# Side-chain changes in a nanobody against an Arthrobacter DUF4166 protein

The target is a DUF4166 domain-containing protein from Arthrobacter.

Target sequence: MSGIYREVLGSAFDRLRPELRDYFSLPVGAVGTGTGTFARAGCPRPALRPLMRAVPLRGAFFGDYGEQVPFSIENRAHRDAAGRPALTAVRTFRFPSATRIFEDTTTLVAPGRLQDALGTGRRLVTGLALSPRADGALVMDSFGAALHLGPVRVPLPGPVGASARVVQWWDAASGRFRISAEVRQRQLGTVFVYDGAFDYAVG

Starting nanobody sequence: QLQLVESGGGLVQAGGSLRLSCTASGSYEALGWFRQGPGKEREFVAYIFRSSDDGYYADSVKGRFTISRDNAKNTLYLQMNSLKSEDTAVYYCAAIRPLGELPIFVWGKGTRVTVSS

Computed backbone of the complex, before any changes:
């Protein structure tokens, strides 16, 4: 009954905080939902926002930016069309002027290998490396990004691509989950962030 | 195929001015300047869309640098005024083009700017 995260982490999964182990053990067919507030969300550098709007990744990165942004998340554990275990996450960002969707599917594509597909069309595809932090947080690092255009795969090498680091932890003082995500493009620097706190329930 | 050729770098005294040029051969959505100072990562300076006269600037250069272009010559300019020692860097012209839903960069070879005090 292990989820995709336990499959990849193996015994290292037990180093996560109990609350994170529950979060990352959503069984196939189950749905988790959460609500919260991002302290920061979107493209934090004002000069880059017009560029982000001109070349959007629909259903993922966008040129909006806000502080104290309400959000919701829906996680759905399922199997993909090939029968592989997967988790689809839909995050809804409620900016004052617009509602934006960030959506992705994380799939166990081979023993020990996670692939994350971002955007409405799932066209931005990356590998994920998972590691526990000493405090029981989970660190997720993207690597090997590629653009999928139908059956054609176009690799995005490091100098022209982007990478993400996501850290999720349990804040015992507040009794809430915390998440911090940063997407860096090597030449532009930080192009996208979200960090904040949320409540979460399965069922 | 897009190619970019920079010129105009050199040695200049603090408080002085310098103008960089970048000639583009090909199509692009946006064209801009980036720089890499000693011991630092490459950082954004300014950019301009092909379709607009509005320039966008990093906070560190706003008010001192002006980006512009000459469509007849297919040339991008960066006018750098009130130069400071921290402006010392290799300046790169870059074109930004979409590939599907993602930007890709095409880079020039760079031109060195040294600001002495």
């Amino acid at each position: 009954m292990s989820g995709i995260y336990r499959e990849v982490l193996g015994s290292a999964f037990d180093r996560l905080r109990p609350e994170l182990r529950d979060y990352f053990s959503l069984p196939v067919g189950a749905v988790g939902t959460g609500t919260g507030t991002f302290a920061r969300a979107g493209c934090p550098r004002p000069a880059l926002r017009p560029l982000m709007r001109a070349v959007p990744l629909r259903g993922a990165f966008f040129g909006d930016y806000g502080e104290q942004v309400p959000f919701s998340i829906e996680n759905r554990a399922h199997r993909d069309a090939a029968g592989r275990p997967a988790l689809t996450a839909v995050r809804t960002f409620r900016f004052p002027s617009a509602t934006r969707i960030f959506e992705d599917t994380t799939t166990l594509v081979a023993p020990g290998r996670l692939q994350d597909a971002l955007g409405t069309g799932r066209r931005l595809v990356t590998g994920l490396a998972l590691s526990p932090r000493a405090d029981g947080a989970l660190v997720m690092d993207s690597f090997g990004a590629a653009l999928h255009l139908g059956p054609v795969r176009v690799p995005l090498p490091g100098p022209v691509g982007a990478s993400a680091r996501v850290v999720q932890w349990w804040d015992a003082a507040s009794g809430r989950f915390r998440i911090s995500a940063e997407v860096r493009q090597r030449q532009l620097g930080t192009v996208f962030v979200y960090d904040g706190a949320f409540d979460y329930a399965v069922g | 195929q897009l190619q970019l050729v920079e010129s105009g770098g050199g040695l200049v005294q603090a408080g002085g001015s310098l103008r960089l040029s970048c000639t583009a051969s090909g199509s692009y959505e946006a064209l801009g300047w980036f720089r890499q100072g000693p011991g630092k990562e490459r950082e954004f300076v300014a950019y301009i869309f092909r379709s607009s006269d509005d320039g966008y600037y990093a906070d560190s250069v706003k008010g001192r640098f002006t980006i512009s272009r000459d469509n007849a010559k297919n040339t991008l300019y960066l006018q750098m005024n009130s130069l400071k020692s921290e402006d010392t860097a290799v300046y790169y012209c870059a074109a930004i083009r979409p590939l599907g839903e993602l930007p890709i960069f095409v880079w020039g070879k760079g031109t060195r700017v040294t600001v002495s005090s």

All structures and binding effects described here are predicted by computation rather than measured in a laboratory.

1. L99K ranks worse than the starting design, which remains the reference, the best design so far. Binder L99 lies against target L147 and V154, whereas the lysine variant cannot be placed reliably on the target. A charged side chain probably suits this nonpolar patch poorly.

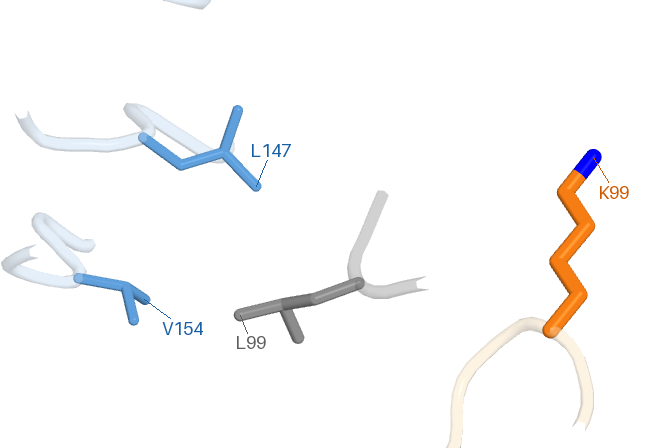
L99K overlaid on the reference pose near target L147 and V154, with the old side chain gray, the new one orange and target residues blue. Here and below, any dashes link polar atoms that lie close in one sampled model; the description keeps to bonds found in a majority of the models.

2. F49W is predicted to destabilize the complex. Binder F49 covers P50, L51 and A54 on a target helix, and with tryptophan the binding mode becomes uncertain. The larger ring may not fit so close to the helix.

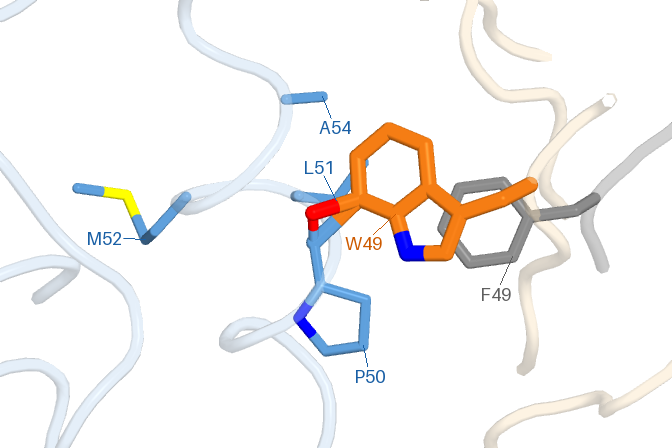
F49W beside target P50, L51, M52 and A54.

3. G100P comes out behind in the prediction. Binder G100 only grazes target L149, and the proline variant has no dependable placement. With so little contact to lose, the likelier cause is proline's restriction of the binder's loop backbone.

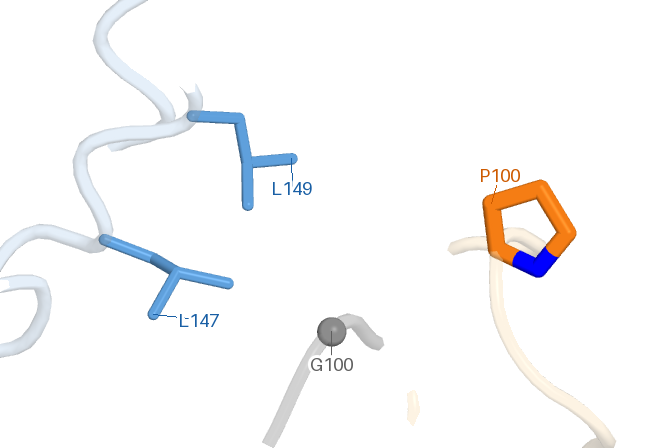
G100P overlaid on the reference pose, with target L147 and L149.

4. With Y56P, predicted affinity falls. Binder Y56 rests on target P50, a familiar pairing of aromatic and proline rings. The change leaves the pose unresolved, perhaps because it removes the aromatic face and also constrains the backbone.

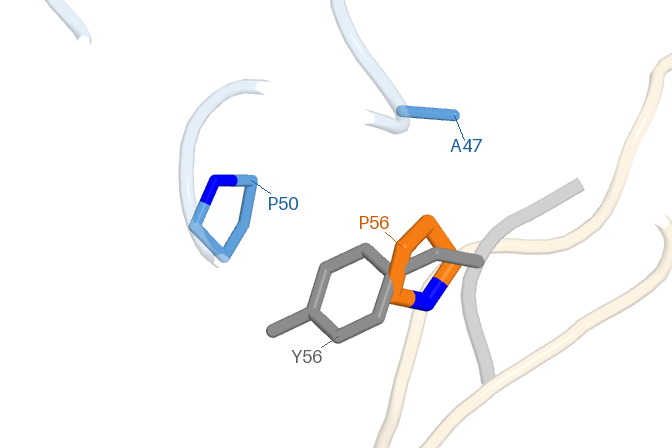
Y56P next to target A47 and P50.

5. G100F is predicted to stabilize the complex, and this variant becomes the reference. Where glycine scarcely reaches target L149, the phenyl ring sits against it. Covering this nonpolar strand residue plausibly supplies the gain.

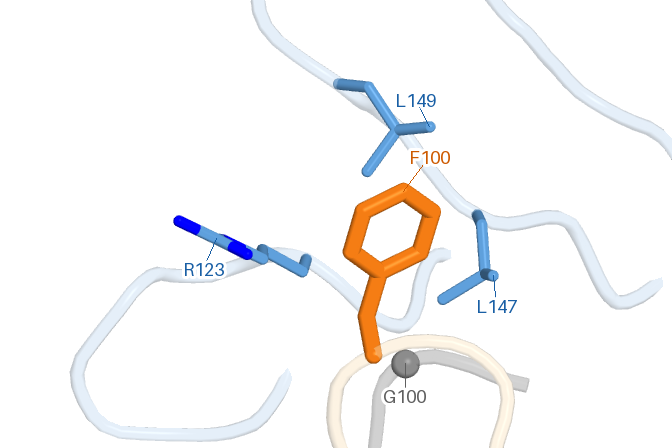
G100F with target R123, L147 and L149.

6. The modelled interaction gets weaker with P98N. Binder P98 lightly touches target V55, while asparagine finds no steady partner and the pose shifts. Binder L99 trades target L147 for L51 and A54, binder F100 trades target L149 for A54, and binder L102 loses target L57. Proline therefore seems to matter mainly by shaping the loop that presents its neighbors.

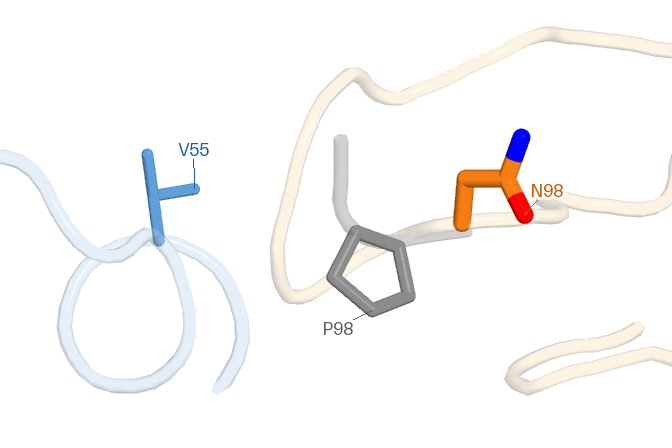
P98N near target V55.

7. Y56M ranks far worse than the reference. The binder tyrosine's contact with target P50 gives way to a complex with no trustworthy arrangement. Methionine is hydrophobic but flexible, which suggests that this site needs a flat ring as well as nonpolar surface.

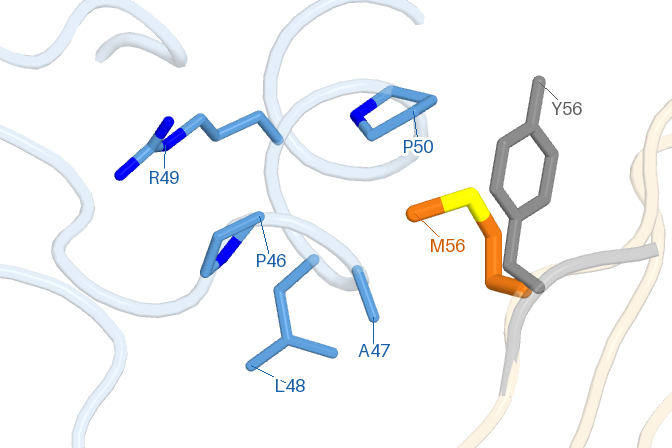
Y56M overlaid on the reference pose, along target P46 through P50.

8. Predicted affinity falls sharply with F105W. Binder F105 meets target L188, but the tryptophan variant cannot be positioned with confidence. Both residues are aromatic, so the added bulk or different shape is the probable difficulty.

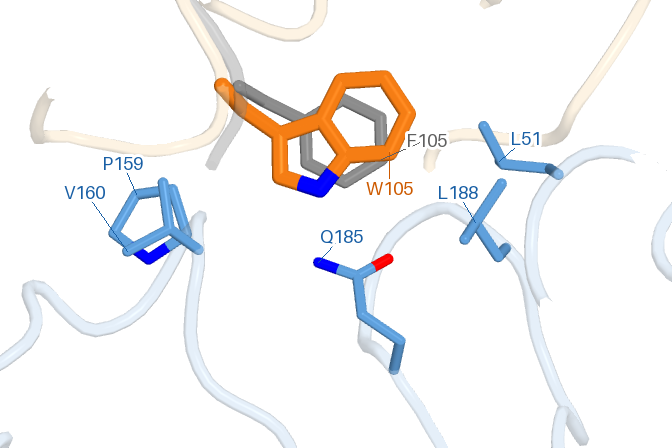
F105W overlaid on the reference pose, among target L51, V160, Q185 and L188.

9. E101G comes out ahead in the prediction and joins G100F in the reference. Binder E101 brushes target V55, P56, L57 and R58, and glycine stays in faint contact with all but R58. Elsewhere, binder L99 loses target L147 and binder L102 loses target L57, so the contacts do not explain the gain. One possibility is that removing a charge from mostly nonpolar surroundings helps.

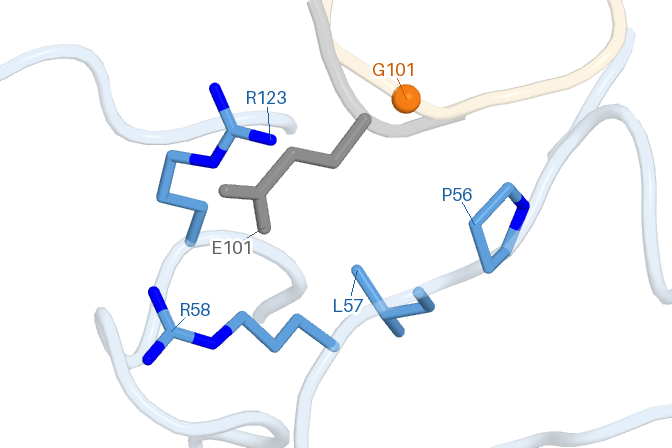
E101G beside target P56, L57, R58 and R123.

10. Y47F is predicted to destabilize the complex severely. Binder Y47 lies against target L51 and hydrogen bonds to the backbone of target A47 and L51. Phenylalanine lacks only the hydroxyl, yet yields no reliable pose, which points to that hydrogen bonding as an anchor on the helix.

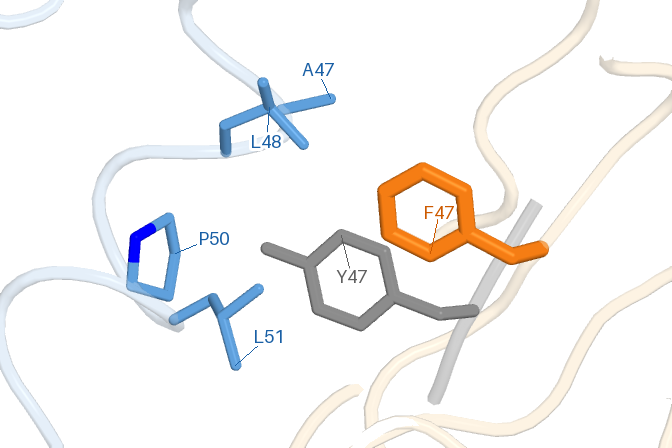
Y47F with target A47, L48, P50 and L51.

11. F100I ranks about the same, so the reference keeps phenylalanine. Binder F100 now contacts target L147 and L149 and makes a backbone hydrogen bond to target R123, while isoleucine leans on R123 and L149. Binder L99, I104 and F105 also gain contacts with target L147, V160 and Q185, respectively. Either an aromatic or a branched hydrophobic side chain appears to serve here.

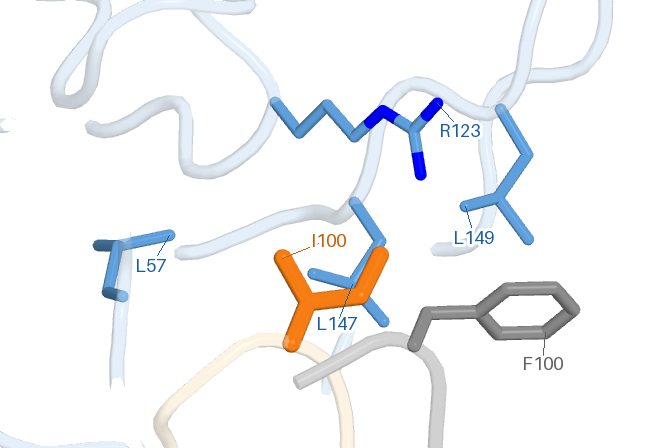
F100I among target L57, R123, L147 and L149.

12. With Y47R, the modelled interaction gets much weaker. The binder tyrosine's hydrogen bonds to target A47 and L51 have no clear replacement, since the variant's placement is uncertain. Arginine can donate hydrogen bonds, but its flexible, charged chain probably cannot stand in for a hydroxyl held on a rigid ring.

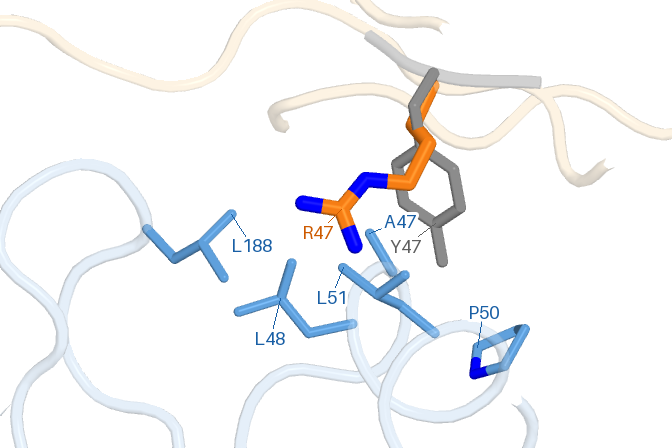
Y47R overlaid on the reference pose, near target A47, L48, P50, L51 and L188.

13. F105A comes out far behind in the prediction. It removes the binder ring that meets target L188, and no convincing binding mode remains. Together with the tryptophan result, this suggests a site closely matched to the size of phenylalanine.

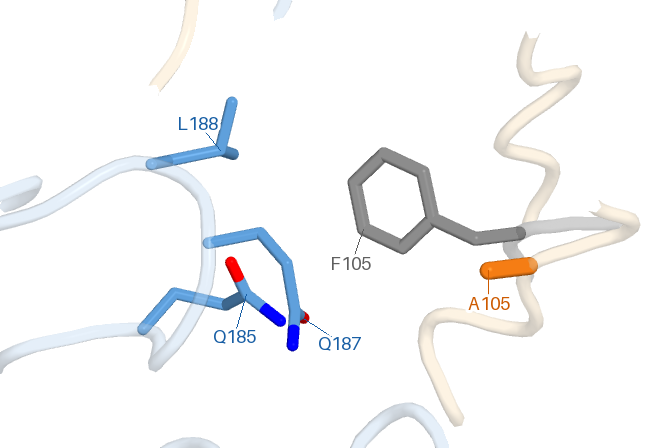
F105A overlaid on the reference pose, with target Q185, Q187 and L188.

14. L102M leaves predicted affinity essentially unchanged and is not carried forward. Binder L102 contacts target L147, whereas methionine reaches target L124 and L156. Exchanging partners within this cluster of leucines seems to be an even trade.

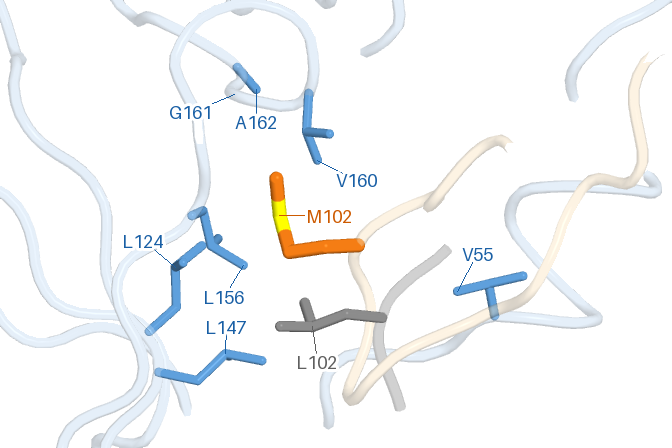
L102M amid target V55, L124, L147 and L156.

15. G101V comes out about level in the prediction, and glycine stays. Valine replaces glycine's glancing contacts with firmer ones to target L57, F61 and L124. Binder P98, L102 and P103 gain target A54, A162 and L51, respectively, but binder F100 loses target L149 and binder L102 loses target L147. These gains and losses may cancel.

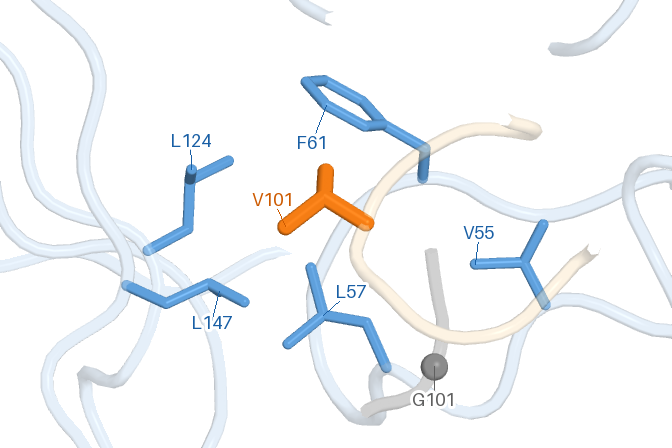
G101V with the reference binder overlaid on the variant's pose, near target V55, L57, F61, L124 and L147.

16. For Y56A, predicted affinity falls steeply. In the current reference, binder Y56 spans target A47 and P50, while the alanine variant has no well-defined pose. Proline, methionine and alanine all fall short, consistent with a need for the tyrosine ring, although none separates the ring's role from the hydroxyl's.

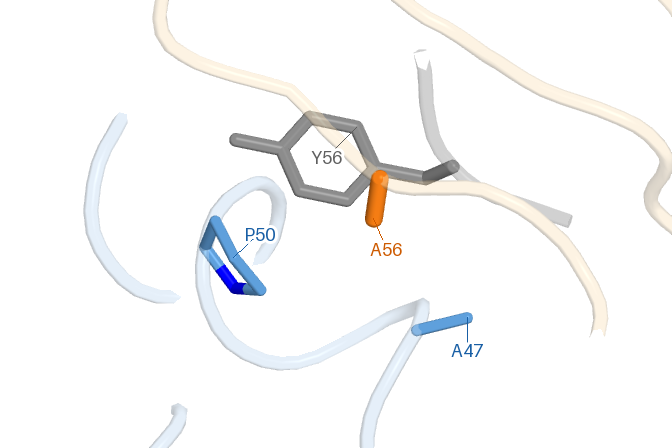
Y56A beside target A47 and P50.

17. L102F ranks worse than the reference. Phenylalanine keeps the binder leucine's contact with target L147 and adds target L124 and L156, so the contacts alone do not account for the loss. Since methionine is tolerated, a rigid ring may fit this cluster less comfortably than an aliphatic chain.

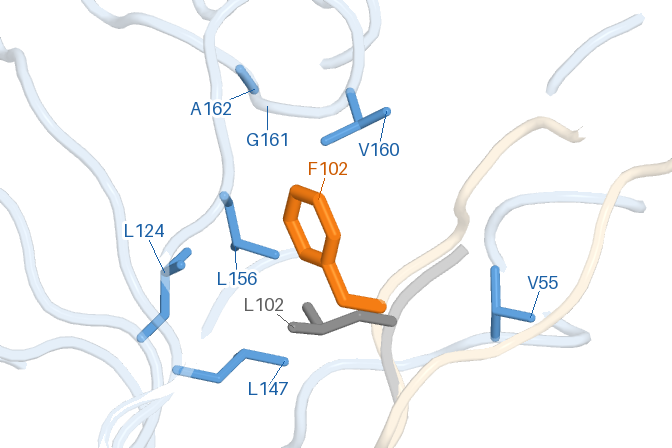
L102F amid target V55, L124, L147 and L156.

18. The modelled interaction gets stronger with E29L, and the change is kept. Binder E29 has no consistent target partner, whereas leucine settles against target A54. Binder L99 also regains target L147, and binder F100 comes to rest on target R123. Leucine probably extends the nonpolar cover of the helix, though these other adjustments may contribute.

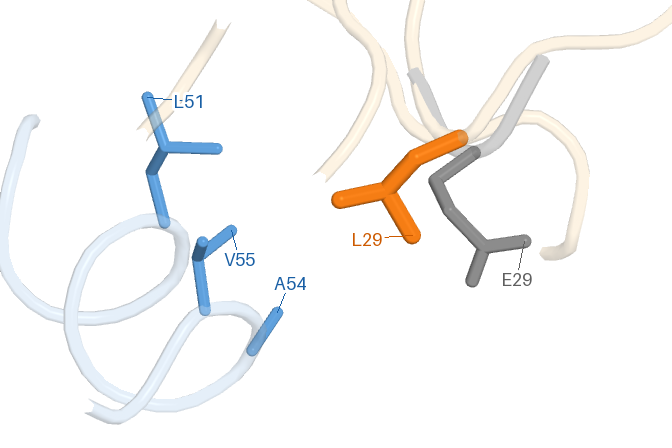
E29L near target L51, A54 and V55.

The best design overall carries E29L, G100F and E101G. It ranks far better than the starting design, and its interface is predicted with moderate confidence.

Final nanobody sequence: QLQLVESGGGLVQAGGSLRLSCTASGSYLALGWFRQGPGKEREFVAYIFRSSDDGYYADSVKGRFTISRDNAKNTLYLQMNSLKSEDTAVYYCAAIRPLFGLPIFVWGKGTRVTVSS

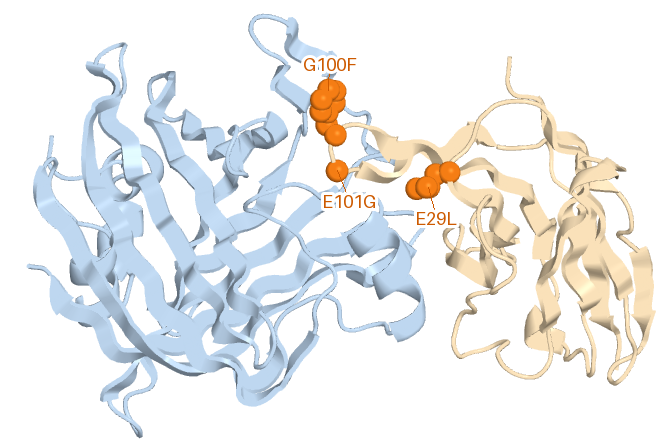
The whole final complex, with the target pale blue, the binder pale orange and the side chains that differ from the start as orange spheres.

The predictions favor a largely hydrophobic binding surface built around specific aromatic residues. Against the target helix from A47 to A54, they favor binder Y47 with its hydrogen bonds to the backbone, along with F49, Y56 and a leucine at position 29. Against target Q185 and L188, they favor phenylalanine at binder position 105. Binder F34, F44 and W107 also meet the region around target Q187, and binder E41 forms a salt bridge with target R186, but no variant tests these.

The binder loop facing target L124, L147, L149 and L156 allows more latitude. Here the predictions favor proline at 98, leucine at 99, phenylalanine or isoleucine at 100, uncharged glycine or valine at 101, and leucine or methionine at 102. Across the binder, they disfavor glutamate at 29 or 101, lysine at 99, proline at 100, phenylalanine at 102 and tryptophan at 49. The largest predicted losses come from replacing binder Y47, Y56 or F105, so these are the first residues to preserve.